# Fitting a helical minibinder to a TipAS domain

How does a small protein cover a greasy surface while also satisfying the polar groups scattered across it? That is the problem posed by this site on a bacterial TipAS antibiotic-recognition domain-containing protein, where aromatic and aliphatic side chains lie among histidines, charged residues and exposed backbone. All structures and binding outcomes here come from computation, not from experiment.

Target sequence: MFEKHYTPEQLQQLKARREALGEEAIRQVEAEWPQLIARVRAEMDQGTDPTIEPVRSLAMRWRELLKAFTGGDPGIEGALNATHQQEPEVAAKHGLDPSLFAYIGKAMASLEQQA

Starting binder, 87 residues: SEEELRREVERLFREFRSQIFREGRLAERARAQGNPVAEIAARMLMVFIEILIGVISRKPLEEQIELSRRYIPRIESWTRSIEEALS

The binder meets the target with its second and third helices. From helix 2, Met44 lies against the target's Trp33 and Phe101, while Glu50 forms a salt bridge with its Lys93. From helix 3, Tyr71 and Trp78 rest on the target's Phe69, and Arg70 pairs with its Asp73.

Each mutant is built from and compared with the working design, meaning the best binder so far. Edited residues always belong to the binder.

## 1. Tyrosine at 47, methionine at 51

With tyrosine in place of Val47 and methionine in place of Ile51, both on helix 2, predicted affinity rises sharply.

Valine touches the target's Val90, Ala91 and His94. Tyrosine keeps Val90 and Ala91, reaches Leu96 and Phe101, and hydrogen-bonds to His84, a natural setting for a ring with a polar tip. Met51 stays on the target's Leu80 and trades Ala79 for Thr83 and His84. The whole binder also shifts, so neither edit can take sole credit. Both enter the working design.

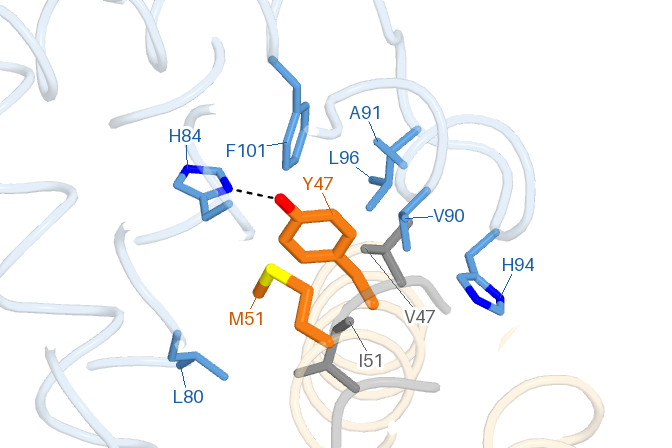
Tyrosine in place of Val47 and methionine in place of Ile51, with old side chains gray, new ones orange, and target residues including Leu80, His84 and Phe101 blue. In every panel, a dashed line is a polar contact in that particular model; the text counts only contacts that most of the models share.

## 2. Leucine at 48 and 56

This mutant has leucine in place of both Phe48 and Ile56 on helix 2, and it is expected to be a weaker binder.

Residue 48 stays on the target's Phe69 but exchanges Leu80 for Trp33. Residue 56 only grazes the target's Ile76 in either form. Elsewhere, the binder's Ser81 loses a hydrogen bond to the target's Glu30, and some packing is lost and some gained. These contacts single out neither edit, and both are dropped.

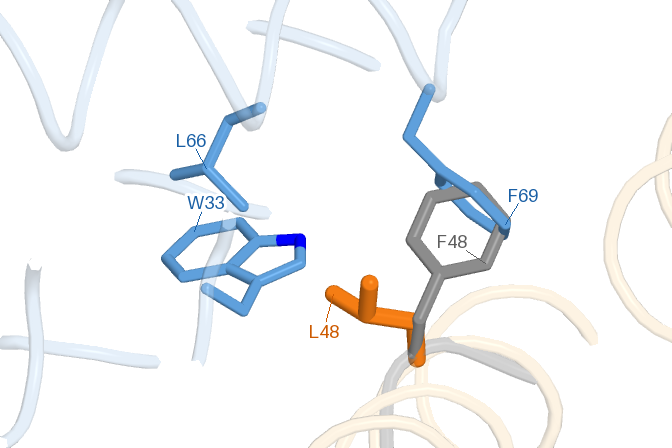
Leucine in place of Phe48 near the target's Trp33, Leu66 and Phe69, with the old binder laid onto the new pose.

## 3. Methionine at 52, isoleucine at 78

Methionine in place of Leu52 and isoleucine in place of Trp78 make predicted binding much weaker.

On helix 3, tryptophan spreads over the target's Ile26, Val29, Glu30, Ala68 and Phe69, whereas isoleucine reaches only Phe69. On helix 2, residue 52 moves from the target's Ile76 to Phe69. Losing the broad indole ring is the likelier cause, though the edits are not tested apart. The working design stands.

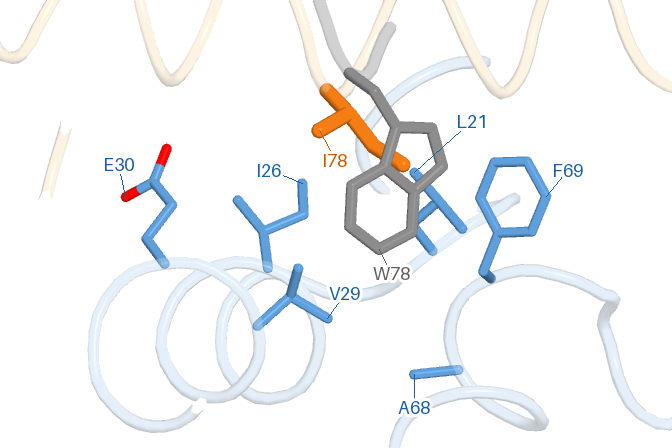
Isoleucine in place of Trp78, beside the target's Ile26, Val29, Glu30, Ala68 and Phe69.

## 4. Tyrosine at 48, asparagine at 71

Given tyrosine in place of Phe48 and asparagine in place of Tyr71, the modelled interaction gets far weaker.

The mutant cannot be placed reliably on the target, so only the old contacts offer clues. Phe48 sits against the target's Phe69 and Leu80, where an added hydroxyl might lack a partner. Tyr71, on helix 3, covers the target's Ile76 and hydrogen-bonds to Asp73 and the Thr70 backbone, which may be too much for a short asparagine to do. Neither edit is kept.

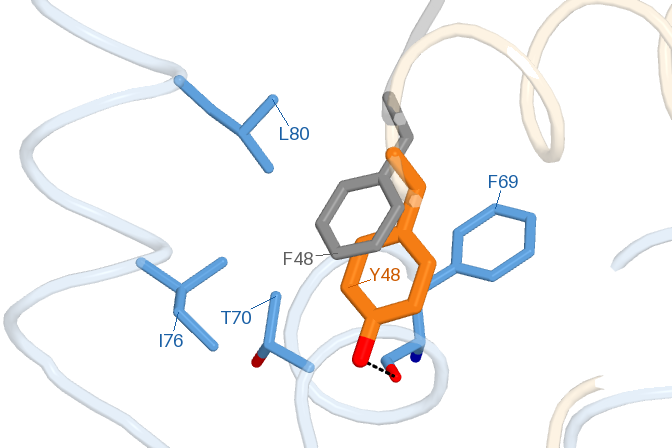
Tyrosine in place of Phe48, with the target's Phe69, Thr70, Ile76 and Leu80.

## 5. Glycine at 46, leucine at 48

Here helix 2 carries glycine in place of Met46 and leucine in place of Phe48. Predicted affinity is higher.

Glycine all but gives up methionine's contact with the target's His94, and the binder's Tyr47 now packs against that histidine. Leu48 keeps the target's Phe69 and releases Leu80, while the binder's Met44 and Leu52 pick up the target's Ile37 and Phe69, respectively. The same leucine appears in mutant 2 with the opposite result, so its companion seems to matter; perhaps removing Met46 lets its neighbours settle closer. Both edits join the working design.

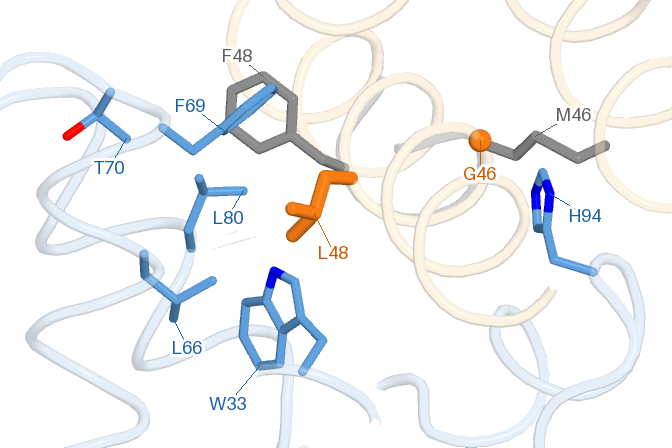
Leucine in place of Phe48 and glycine in place of Met46, with target residues including Phe69, Leu80 and His94.

## 6. Isoleucine at 47, asparagine at 50

With isoleucine in place of Tyr47 and asparagine in place of Glu50, predicted affinity falls steeply.

No trustworthy arrangement of the complex emerges. In the working design, Tyr47 hydrogen-bonds to the target's His84, while Glu50 pairs with its Lys93 and hydrogen-bonds to its His94. Isoleucine has no hydroxyl and asparagine no charge, so this stretch of helix 2 plausibly loses polar anchoring. The mutant is set aside.

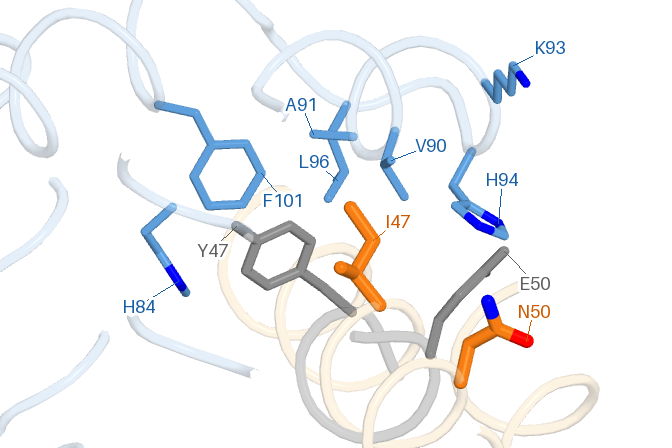
Isoleucine in place of Tyr47 and asparagine in place of Glu50, near the target's His84, Lys93 and His94.

## 7. Glycine at 55, arginine at 81

A mutant with glycine in place of Val55 and arginine in place of Ser81 is expected to be a much weaker binder.

Valine on helix 2 rests on the target's Ile76 and Ala79, which glycine hardly reaches. Serine on helix 3 hydrogen-bonds to the target's Glu30, yet arginine finds no lasting partner despite its complementary charge. Either loss could contribute, as could glycine's tendency to loosen a helix. Val55 and Ser81 stay.

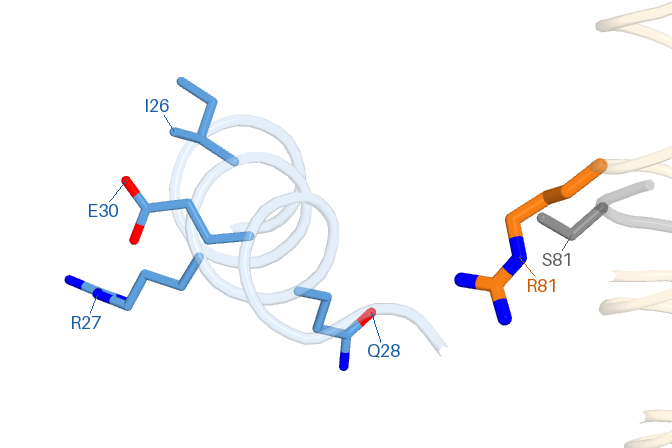
Arginine in place of Ser81, near the target's Ile26, Arg27, Gln28 and Glu30.

## 8. Alanine at 50, asparagine at 74

Alanine in place of Glu50, together with asparagine in place of Arg74, leaves predicted binding weaker.

Alanine gives up the salt bridge to the target's Lys93 and the hydrogen bond to His94. On helix 3, arginine hydrogen-bonds to the backbone of the target's Ala68 and Phe69, while the shorter asparagine holds no steady contact. Both edits remove polar links, and this mutant alone cannot say which matters more. Neither is carried forward.

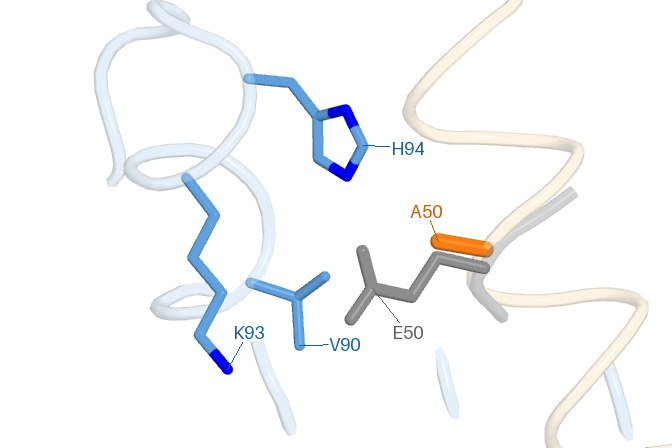
Alanine in place of Glu50, facing the target's Val90, Lys93 and His94.

## 9. Glutamine at 43, tyrosine at 51

When helix 2 takes glutamine in place of Arg43 and tyrosine in place of Met51, the modelled interaction gets much weaker.

Glutamine still lies on the target's Gly95 and Leu96 but lacks arginine's hydrogen bond to the His94 backbone. Tyrosine keeps the target's Thr83, leaves Val90, and gains Ala79 and Leu80, hydrogen-bonding to the Ala79 backbone. A rigid ring may suit this spot less than flexible methionine, or the arginine may be the greater loss. The working design is unchanged.

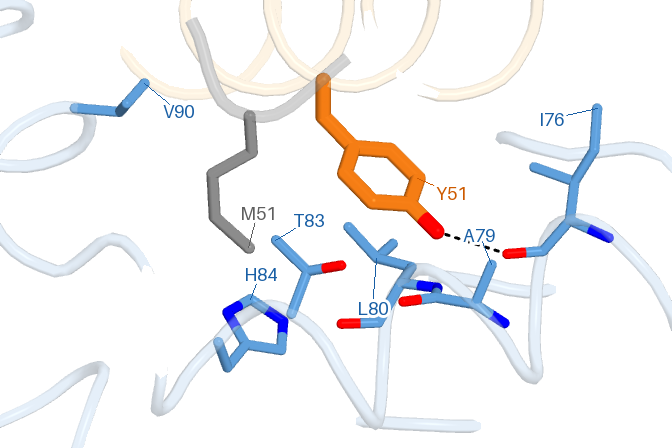
Tyrosine in place of Met51, among the target's Ala79, Leu80, Thr83 and Val90.

## 10. Isoleucine at 52, glutamate at 77

With isoleucine in place of Leu52 and glutamate in place of Ser77, predicted affinity is about the same.

Isoleucine holds the target's Phe69 but lets go of Ile76, so a similar hydrophobic side chain appears adequate. Residue 77, on helix 3, merely brushes the target's Ile26 before and after. The edits are not adopted.

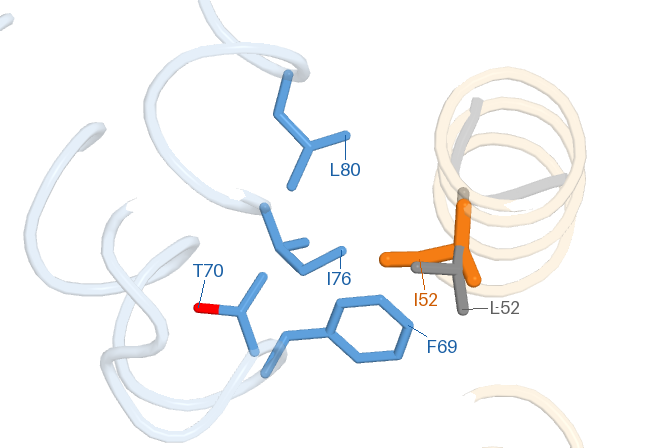
Isoleucine in place of Leu52, with the target's Phe69, Thr70, Ile76 and Leu80.

## 11. Valine at 44, tyrosine at 82

The edits are valine in place of Met44 and tyrosine in place of Ile82, and predicted affinity falls.

Methionine extends among the target's Trp33, Ile37, Leu96 and Phe101; valine retains just Trp33 and Leu96. On helix 3, either residue at 82 touches the target's Glu30, although the neighbouring Ser81 loses its hydrogen bond to that glutamate. An underfilled hydrophobic pocket is a reasonable explanation, but the tyrosine may share the blame. Both edits are discarded.

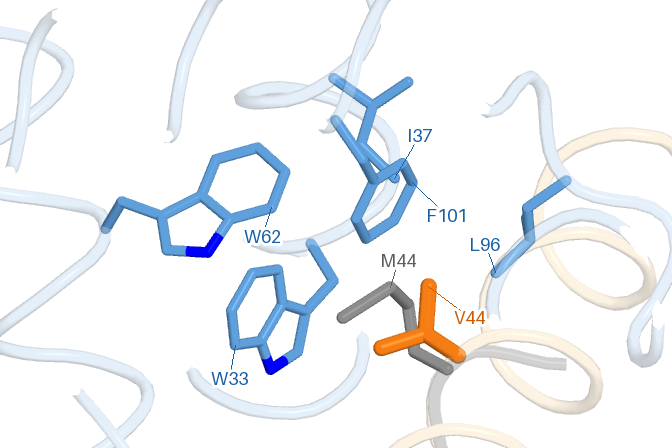
Valine in place of Met44, amid the target's Trp33, Ile37, Trp62, Leu96 and Phe101.

## 12. Valine at 41, alanine at 47

Valine in place of Ala41 and alanine in place of Tyr47 leave predicted binding essentially unchanged.

Alanine keeps the target's His94 and Phe101 but loses the rest of tyrosine's packing and its bond to His84. Meanwhile Val41, on helix 2, adds the target's Pro34 to its contact with Glu30, and the binder's Met51 reaches the target's Phe101. These gains may compensate, or tyrosine may contribute less than its contacts suggest. The working design retains Ala41 and Tyr47.

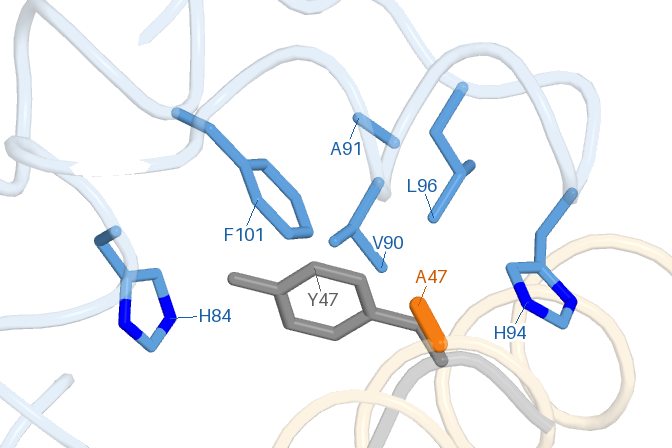
Alanine in place of Tyr47, with target residues including His84, His94 and Phe101.

## 13. Serine at 58, methionine at 74

With serine in place of Arg58 and methionine in place of Arg74, the modelled interaction holds roughly steady.

Arg58, on helix 2, only skims the target's Glu87, and serine makes no consistent contact. Methionine forfeits the hydrogen bonds to the target's Ala68 and Phe69 backbone and sits loosely by Phe69, Thr70 and Gly71. Those bonds therefore look dispensable, which points toward Glu50 as the costlier loss in mutant 8, though asparagine and methionine need not behave alike. Both arginines remain.

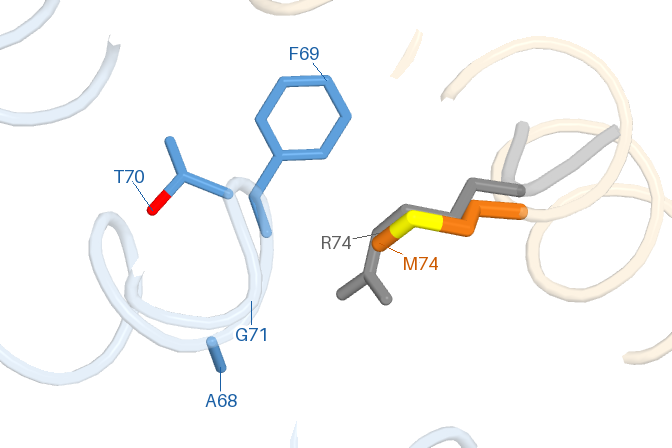
Methionine in place of Arg74, beside the target's Ala68, Phe69, Thr70 and Gly71.

## 14. Phenylalanine at 40, glycine at 51

This mutant puts phenylalanine in place of Ile40 and glycine in place of Met51, both on helix 2. Predicted affinity is far lower.

Residue 40 leaves the target's Pro34 for Trp33, Ile37 and Leu96. Glycine abandons the target's Thr83 and Val90 and scarcely meets Leu80, and the binder's Leu52 and Leu67 lose packing too. Together with mutant 9, this suggests that Met51 matters, although neither mutant isolates it. The working design stays as it is.

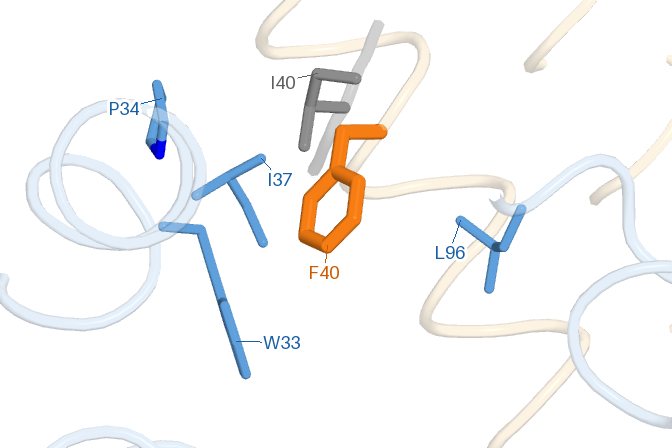
Phenylalanine in place of Ile40, near the target's Trp33, Pro34, Ile37 and Leu96.

## 15. Proline at 58, methionine at 74

Proline in place of Arg58, paired with methionine in place of Arg74, makes little difference to predicted affinity.

Methionine again drops the hydrogen bonds to the target's backbone, echoing mutant 13. Proline loses arginine's faint touch on the target's Glu87. It often disrupts helices, but may be tolerated because it falls late in helix 2. Neither edit is taken up.

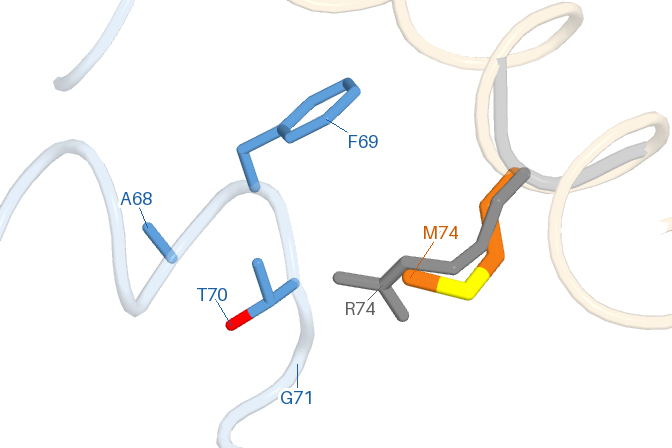
Methionine in place of Arg74, alongside the target's stretch from Ala68 to Gly71.

## 16. Tryptophan at 40, isoleucine at 55

Carrying tryptophan in place of Ile40 and isoleucine in place of Val55, this mutant is expected to be a weaker binder.

Tryptophan keeps the target's Pro34 and adds Leu96. Residue 55 keeps the target's Ala79 but swaps Ile76 for Leu80, and the binder's Ile82 comes away from the target's Glu30. Extra bulk may disturb the fit, but the contacts give no clear explanation. The edits are dropped.

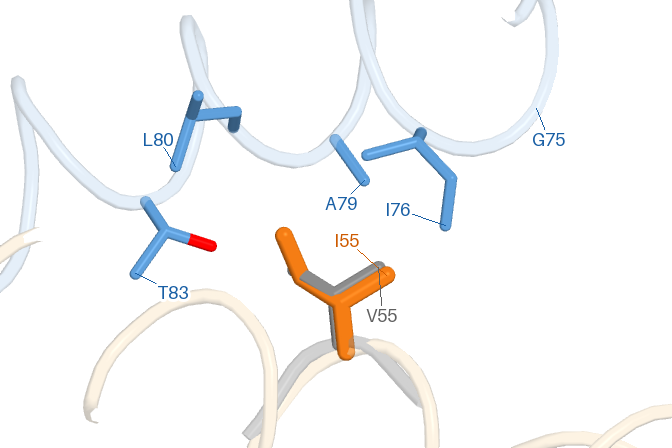
Isoleucine in place of Val55, near the target's Ile76, Ala79, Leu80 and Thr83.

## What this target wants

The best design is mutant 5, with Gly46, Tyr47, Leu48 and Met51. Its predicted binding is far stronger than that of the starting binder, and its interface is modelled with confidence.

Final sequence: SEEELRREVERLFREFRSQIFREGRLAERARAQGNPVAEIAARMLGYLIEMLIGVISRKPLEEQIELSRRYIPRIESWTRSIEEALS

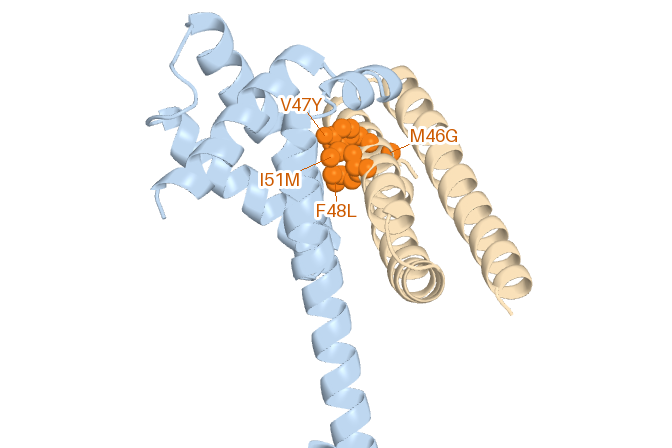
The whole final complex, with the target pale blue, the binder pale orange, and side chains that differ from the start as orange spheres.

The predictions favor a hydrophobic face on binder helix 2. Long, flexible methionines suit position 44, against the target's Trp33, Ile37, Leu96 and Phe101, and position 51, against its Thr83 and Val90. Medium aliphatic side chains at 48, 52 and 55 cover the target's Phe69, Ile76 and Ala79. Tyrosine fits at 47, though alanine does about as well when paired with valine at 41. On helix 3, the favored residues are large aromatics: Trp78 across the target's Ile26 and Phe69, and Tyr71 by its Thr70 and Ile76.

Around that core, the predictions favor keeping polar links: the binder's Glu50 to the target's Lys93, Arg43 to its His94 backbone, and Ser81 to its Glu30. Binder positions 58 and 77 look permissive, and 74 accepts methionine.

Because the edits come in pairs, advice on any one position is an inference. With that caution, the predictions argue against glycine at 51 or 55, smaller side chains at 44, 71 or 78, removing the charge at 50, and aromatic bulk at 40 or 51.